A nanobody against a DUF2513 domain-containing protein

The target, a DUF2513 domain-containing protein: MELKYELIRQVLLVVESKKDLRNFLDLEDIYVDIDSDRYSKDDVAYTLLKSRDAGLIDAQPIKGTELSSFMIGHLTFTGHEFLNSVADDTVWEETKSKASKLKSVTLPVLQQLAVSIMNKQLGLE

The starting nanobody (VHH): EVQLVESGGGLVQAGGSLRLSCVASGIDIDDRNIAWYRQPPGNERDWVATIFLRLKTYADSVKGRFTVSRDNAKNTLYLQMNSLEPEDTATYYCWDNRNKIWGQGTLVTVSS

Computed backbone of the complex, before any changes:
């Protein structure tokens, strides 16, 4: 299962947009708002797992069920920083370009690249 | 009910520009995942661009040439297509992801 960079942005954005719900979100709450013609529920689940592992979202997988594999909270502070950086298309395209030159990049490294590029564009570096 | 109506297609020479419109009714587009797809003659429908909240994404084949935007007051999605190539020839469709609704399509033909 391969991490799909464009899906990361969509998943985090949906979590951010629905964070006012009183209850936790599940996989289906995310899936209905992403490009379901381009991405499967398995793609979304994998992206949620990796985003949680990278500390971007507060989520817990629910073992033993196939219909709802997660109990999803809200973005962490790091998650908000990442999303704000990569929501800018210039930052995002440069981030992907640099990541592709490195061949294989984990999500924490991708997050650090995005923040670094955002800082350079803001003149902070 | 939910309806999407595309317009702005036509015949254009390579290197030219077109602006497509997608007028929505029955939904507000400002918080929806709305996309442009295209179907080249004799081929499957391909994703072109998506707009969702503040996020705009593009297929690699159109990056730098196409721009998606919206006017929430007119409930209209736009696709500005520049530097058109014969390979861009297709019927272009709007897609509302949540309701699984396609528009009728607008034909774009790019001649060499």
């Amino acid at each position: 299962m391969e991490l799909k960079y464009e899906l990361i942005r969509q998943v985090l954005l949906v979590v951010e947009s629905k964070k006012d719900l009183r209850n936790f979100l599940d996989l289906e709450d995310i899936y209905v708002d992403i490009d379901s013609d381009r991405y499967s529920k398995d793609d979304v689940a994998y992206t949620l797992l990796k985003s949680r592992d990278a500390g971007l979202i507060d989520a817990q997988p629910i073992k033993g069920t196939e219909l709802s594999s997660f109990m999803i909270g809200h973005l962490t502070f790091t998650g908000h920083e990442f999303l704000n950086s990569v929501a800018d298309d210039t930052v995002w395209e440069e981030t992907k370009s640099k990541a592709s030159k490195l061949k294989s990049v984990t999500l924490p490294v991708l997050q650090q690249l995005a923040v670094s590029i955002m800082n350079k564009q803001l003149g902070l570096e | 009910e939910v309806q999407l109506v595309e317009s702005g297609g036509g015949l254009v020479q390579a290197g030219g520009s077109l602006r497509l419109s997608c007028v929505a009714s029955g939904i507000d587009i400002d918080d929806r995942n709305i996309a442009w797809y295209r179907q080249p003659p004799g081929n499957e429908r391909d994703w072109v661009a998506t707009i969702f909240l503040r996020l705009k994404t593009y297929a690699d084949s159109v990056k730098g040439r196409f721009t998606v935007s919206r006017d929430n007051a007119k409930n209209t999605l736009y696709l500005q297509m520049n530097s058109l190539e014969p390979e861009d020839t297709a019927t272009y469709y709007c897609w509302d992801n949540r309701n699984k609704i396609w528009g009728q399509g607008t034909l774009v033909t790019v001649s060499s």

The site on the target was mostly helical. It offered a hydrophobic patch around L13, V14 and A87, charged side chains such as E6, R9 and E16, and a largely polar loop running from I34 to R38. Residues are numbered sequentially along each chain, without an antibody scheme. All structures and binding effects here were computed, and none has been tested by experiment.

Step 1. The first mutation was T57D, in CDR2. The starting nanobody could not be placed reliably on the target, so the threonine had no contacts to speak of. The change helped predicted binding greatly, and this design became the current lead. D57 formed a salt bridge with the target's R38 and lay against its E6, despite their like charges. The pairing with arginine probably helped fix the nanobody in one orientation.

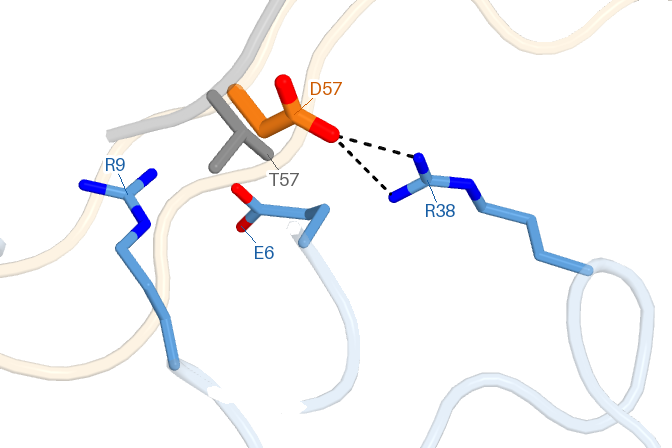
T57D, with the old side chain in gray, the new one in orange, and target residues E6, R9 and R38 in blue. Dashes in these pictures mark polar contacts in a single prediction; a bond that most other predictions lack is treated as absent in the text.

Step 2. L55W replaced a CDR2 leucine that rested against the target's R9, L13 and A87. Taken on its own, it appeared to disfavor binding strongly in the model and was dropped. No dependable arrangement of the complex remained. The space among those three residues was probably too tight for an indole ring.

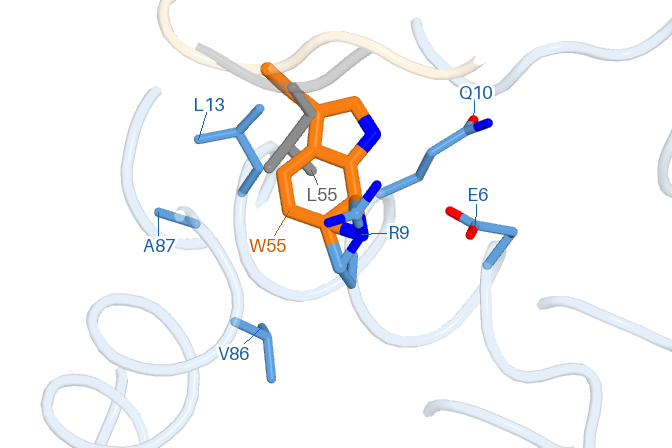
L55W beside target residues R9, L13 and A87.

Step 3. F52W enlarged the CDR2 ring that contacted L13, V14 and D33 of the target. Given this mutation, the nanobody was expected to bind far worse, so F52 stayed. The variant had no clear docking position. Tryptophan preserved the aromatic character, which suggests that the trouble lay in its size or shape.

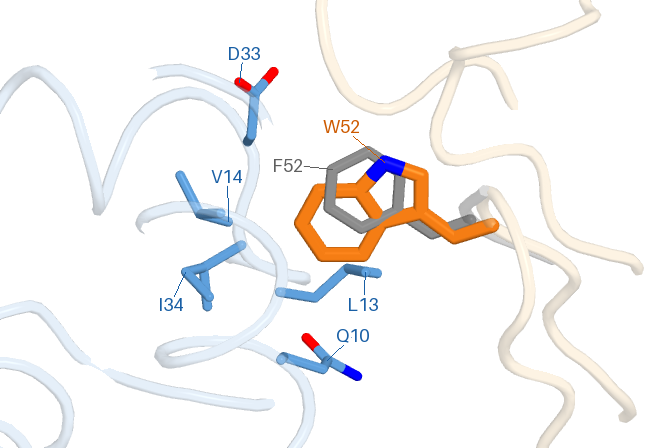
F52W with target residues L13, V14 and D33.

Step 4. R54L removed a CDR2 arginine that made a salt bridge to the target's E16, hydrogen-bonded to its N84, and leaned on its L83 and A87. Relative to the current lead, predicted binding was far weaker. The model no longer settled on a complex. Leucine could offer hydrophobic surface, but presumably lacked the reach and charge this position needed.

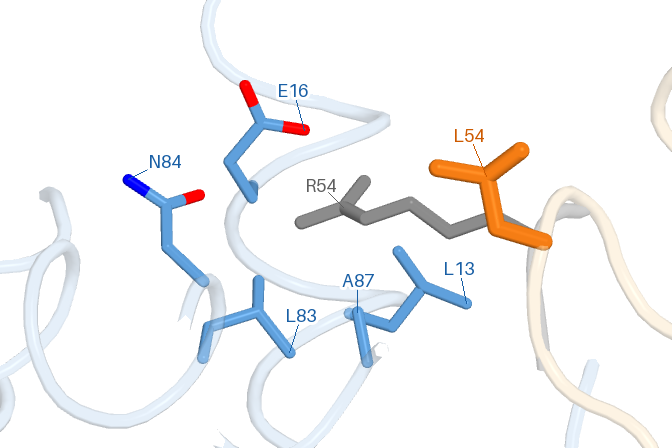
R54L near target residues E16, L83, N84 and A87.

Step 5. D57H exchanged the aspartate lying by the target's E6 and R38 for histidine. It hurt computed binding badly, and the nanobody's placement became uncertain again. A mostly neutral histidine would ease any repulsion from E6, but losing the salt bridge to R38 seemed to matter much more.

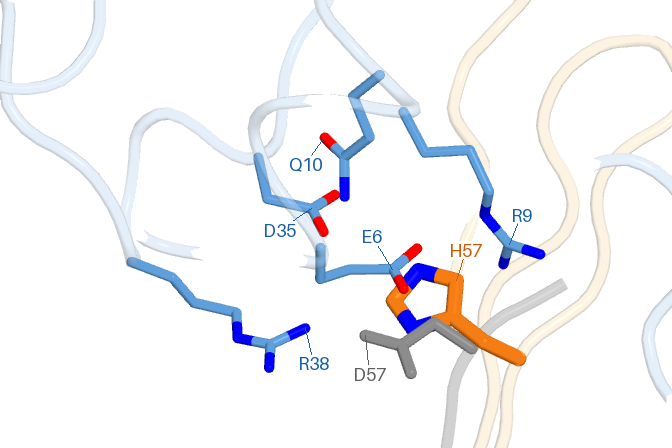
D57H with target residues E6, D35 and R38.

Step 6. D57K reversed the charge of that same aspartate, next to the target's E6 and R38. By itself, this appeared to weaken modelled binding, and D57 was kept. The lysine found a salt bridge with target D35 but brought a positive charge close to R38. Elsewhere, the binder's N33 gained a hydrogen bond to target D35 and its L53 reached target S17, while framework residues Y37 and W47 lost their contacts with the target's loop. The new ion pair may have preserved a defined complex without making up for the repulsion and those losses.

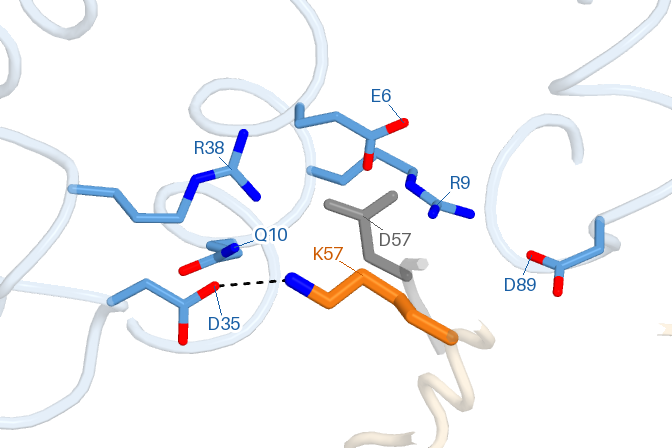
D57K among target residues E6, D35 and R38.

Step 7. N97Y altered a CDR3 asparagine that hydrogen-bonded to the target backbone at V32, I34 and S36, bonded to the S36 side chain, and touched D35. With tyrosine there, the nanobody was predicted to bind far worse, and the mutation was discarded. No trustworthy complex emerged, probably because a large ring could not fit so close to the target's main chain.

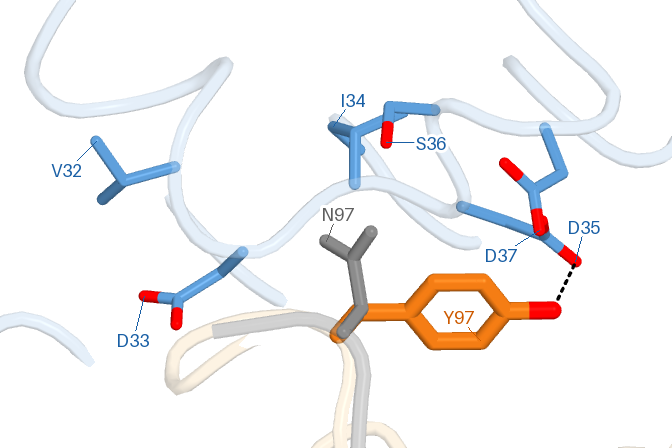
N97Y along target residues V32 to D37.

Step 8. N33L, in CDR1, replaced an asparagine that hydrogen-bonded to the backbone of the target's D33. Compared with the current lead, it was predicted to bind better, and it was carried forward alongside T57D. The leucine settled against target I34 and D35, while the binder's N97 gave up its packing against D35 and its bond to the S36 side chain. Nonpolar contact with the loop apparently outweighed those losses in this background.

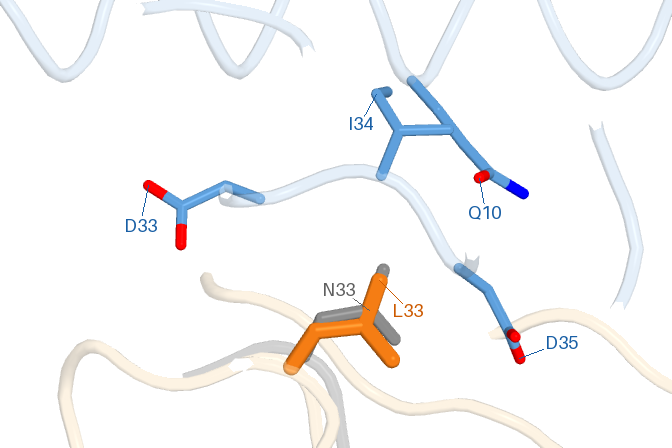
N33L beside target residues D33, I34 and D35.

Step 9. T50H changed a CDR2 threonine that only grazed the target's D35 and R38. It left predicted binding about the same and was not adopted. The histidine merely brushed target Q10 and R38, and the binder's R54 lost its hydrogen bond to target N84. Both position 50 and that bond therefore looked like minor contributors.

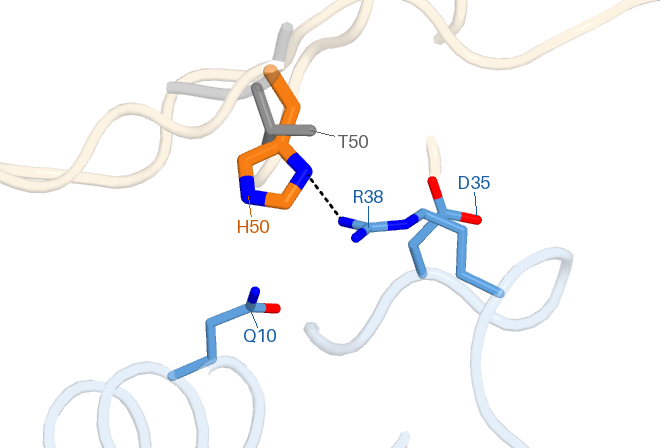
T50H with target residues Q10, D35 and R38.

Step 10. L33I swapped the leucine lying against target I34 and D35 for its isomer. On its own, the swap appeared to disfavor binding heavily in the calculation, so leucine stayed. The variant could not be docked with confidence. Isoleucine branches next to the backbone, and that shape may have fitted poorly even though the hydrophobicity was similar.

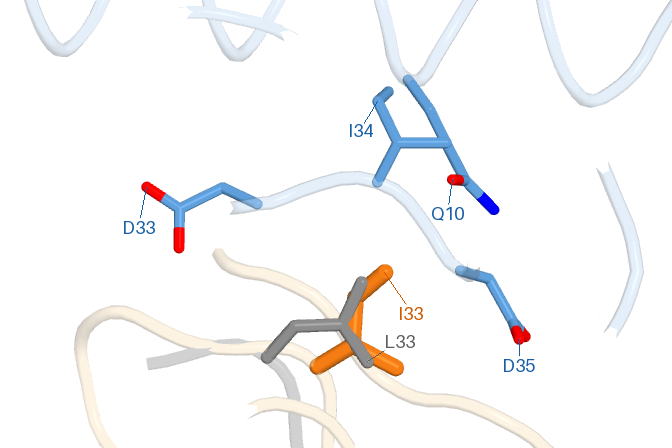
L33I near target residues D33, I34 and D35.

Step 11. L33Q put a polar amide in place of the same leucine, against target I34 and D35. Given glutamine, the nanobody was expected to bind far less well, and the current lead stood. Yet the glutamine hydrogen-bonded to the target's Q10 and to the backbone of D35, and still packed against D35. These contacts did not explain the drop, although burying an amide can cost more in desolvation than its hydrogen bonds return.

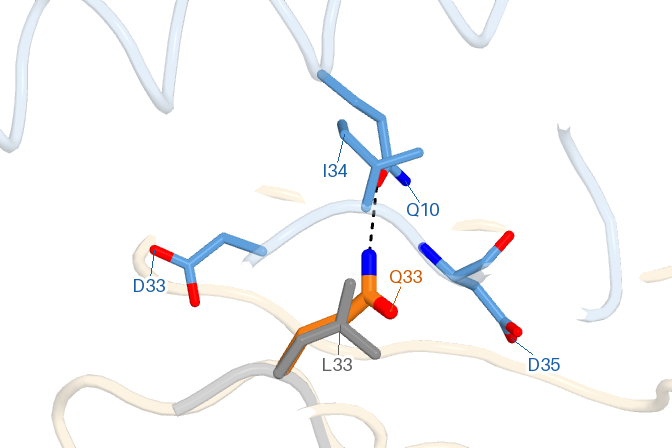
L33Q with target residues Q10, I34 and D35.

Step 12. K100N shortened and neutralized a CDR3 lysine that hydrogen-bonded to the target's S36. Against the current lead, modelled binding was far worse, and K100 was retained. The complex lost its defined geometry. That was a lot for one hydrogen bond, so the lysine's charge may also have mattered near this acidic loop.

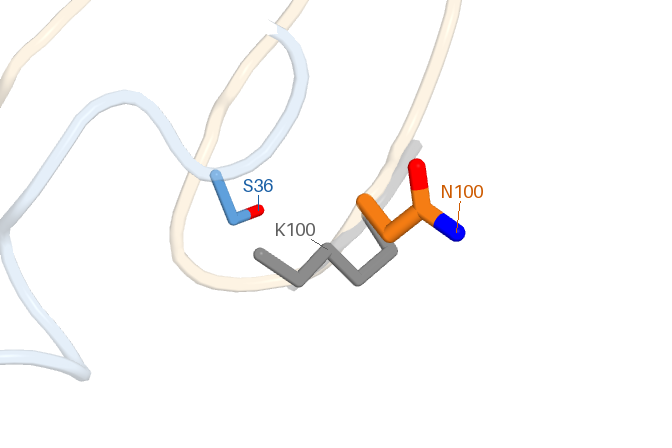
K100N beside target residue S36.

Step 13. F52Y added a hydroxyl to the ring that sat on target L13, V14 and D33. It hurt predicted binding and was set aside. The tyrosine held on to L13 and V14 and gained a hydrogen bond to target S17, but no longer contacted D33. Together with the tryptophan result, this suggested a spot closely fitted to phenylalanine.

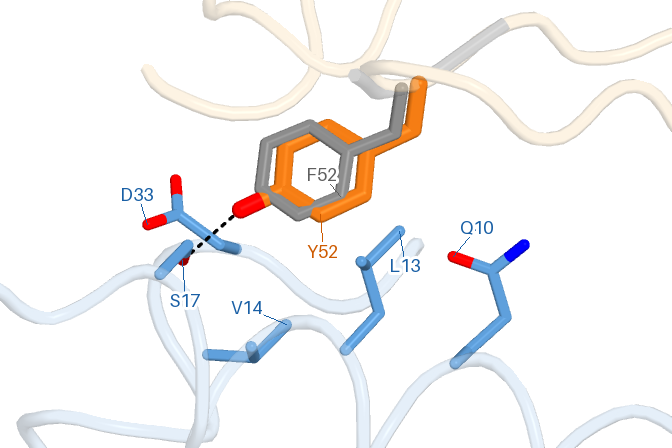
F52Y among target residues L13, V14, S17 and D33.

Step 14. L55V trimmed the leucine that contacted the target's R9, L13 and A87. Taken alone, it appeared to favor binding in the model, and it joined T57D and N33L in the current lead. Valine touched the same three residues, so the contacts gave no clear reason. A compact hydrophobic side chain may simply have sat more easily in a space that had not tolerated tryptophan.

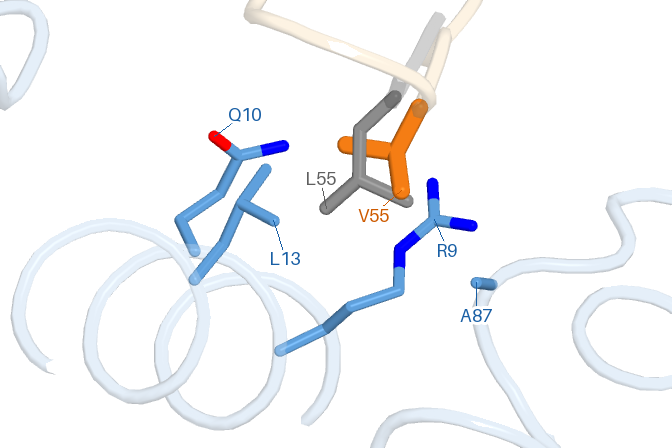
L55V with target residues R9, L13 and A87.

Step 15. R54L was tried again, now beside V55, with the arginine paired to target E16 and resting on A87. With this mutation the nanobody was predicted to bind far worse, and R54 stayed. Once more there was no reliable placement. The arginine had already lost its contacts with target L83 and N84, which pointed to the salt bridge as its likely main contribution.

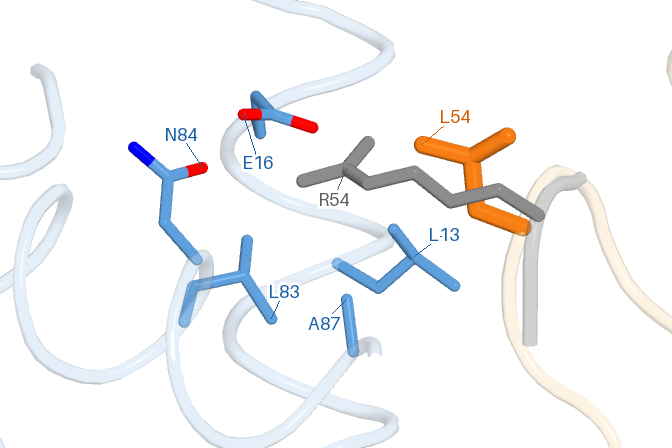
R54L laid onto the earlier design's pose, with target residues L13, E16 and A87.

Step 16. L53K introduced a charge at a CDR2 leucine that touched only the target's L13. Relative to the current lead, computed binding was about equal, and leucine was kept. The lysine also lay against L13, and the binder's N97 regained contact with target D35. Lysine's aliphatic stem could probably stand in for leucine while its amino group stayed in solvent.

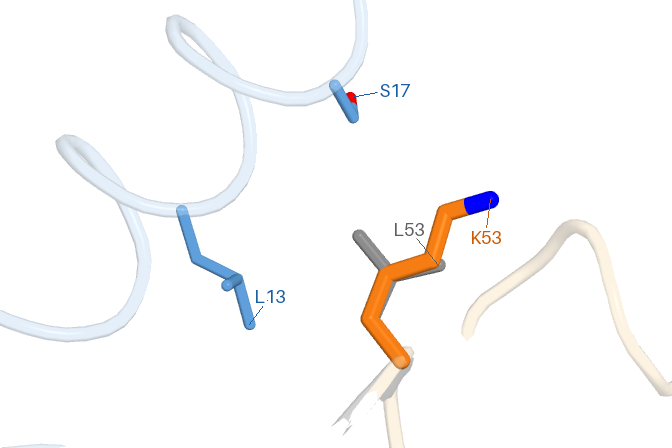
L53K beside target residues L13 and S17.

Step 17. L33N restored the original CDR1 residue, replacing a leucine that by then contacted only target D35. It made little difference to predicted binding, so L33 remained. The asparagine recovered its hydrogen bond to the target's D33 backbone, and the binder's N97 recovered its contacts with target D35 and the S36 side chain. With V55 present, the polar and nonpolar arrangements seemed comparable, so leucine's earlier advantage may have depended on context.

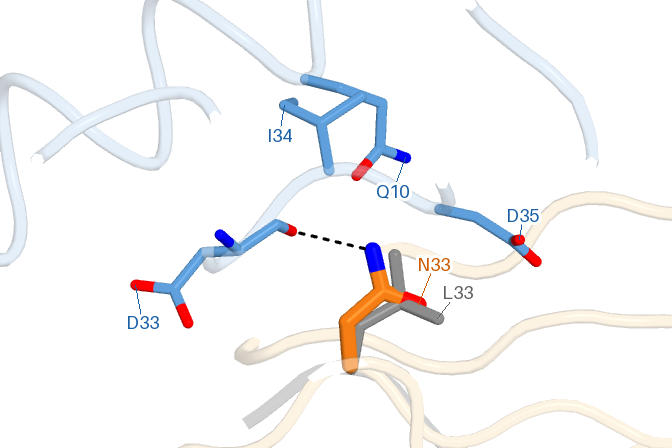
L33N with target residues D33, I34 and D35.

Step 18. N97G removed the side chain of the CDR3 residue that hydrogen-bonded to the target backbone at V32, I34 and S36. In isolation, it appeared neutral for modelled binding and was not taken up. Glycine made only glancing contact with V32, and the binder's R98 was no longer close to the like charge of target K18. Either that relief offset the lost bonds or they were worth little, and tyrosine's earlier effect was more plausibly a matter of bulk.

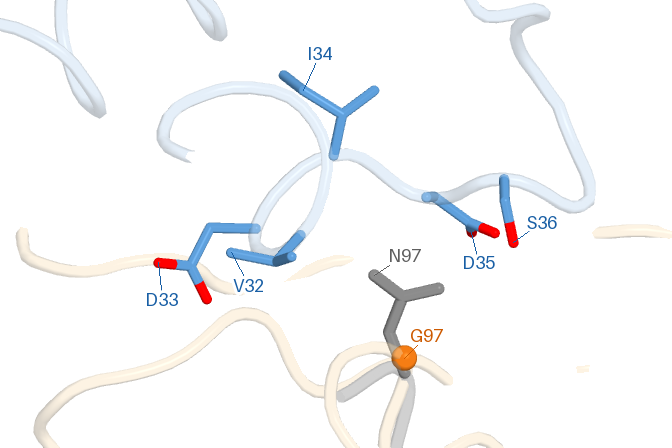
N97G along target residues V32 to S36.

Step 19. V55K put a long, charged side chain where valine nestled against target R9, L13 and A87. Given lysine, the nanobody was expected to bind far worse, and valine was retained. The model could not position the variant convincingly. Crowding, burial of a charge and repulsion from R9 could all have contributed.

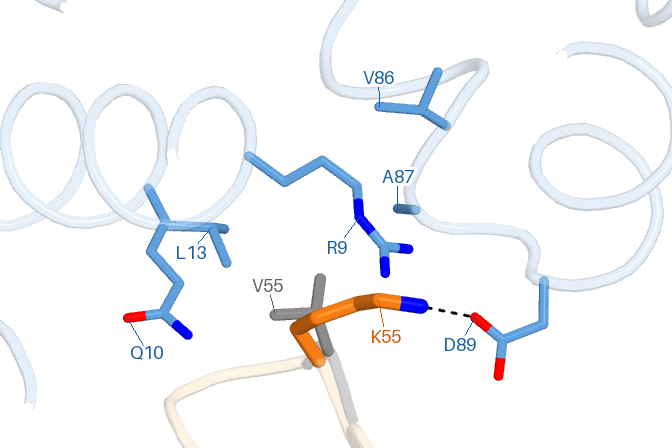
V55K among target residues R9, L13 and A87.

The best design overall carried N33L, L55V and T57D: EVQLVESGGGLVQAGGSLRLSCVASGIDIDDRLIAWYRQPPGNERDWVATIFLRVKDYADSVKGRFTVSRDNAKNTLYLQMNSLEPEDTATYYCWDNRNKIWGQGTLVTVSS

It was predicted to bind far better than the starting nanobody, although confidence in its modelled interface was only moderate.

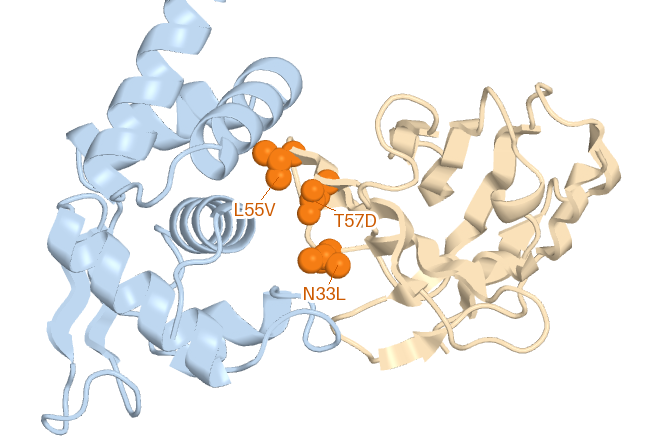
The final complex, with the target in pale blue, the binder in pale orange, and the side chains that differ from the start as orange spheres.

For this target, the predictions favored an interface built on CDR2, with hydrophobic packing supported by two salt bridges. They preferred phenylalanine at binder position 52, against the target's L13 and V14, and a compact valine at 55, against its R9, L13 and A87. They also favored arginine at 54 to meet target E16 and aspartate at 57 to meet target R38. Along the target's loop, they favored keeping lysine at binder position 100 and leucine at 33, where asparagine did about as well in the final background. Framework Y37 and W47 also contacted that loop but were never varied.

Binder positions 50, 53 and 97 had some latitude, accepting histidine, lysine and glycine respectively. The predictions argued against larger rings at 52, bulk at 55 or 97, positive charge at 55 or 57, isoleucine or glutamine at 33, and giving up the charged side chains at 54, 57 or 100.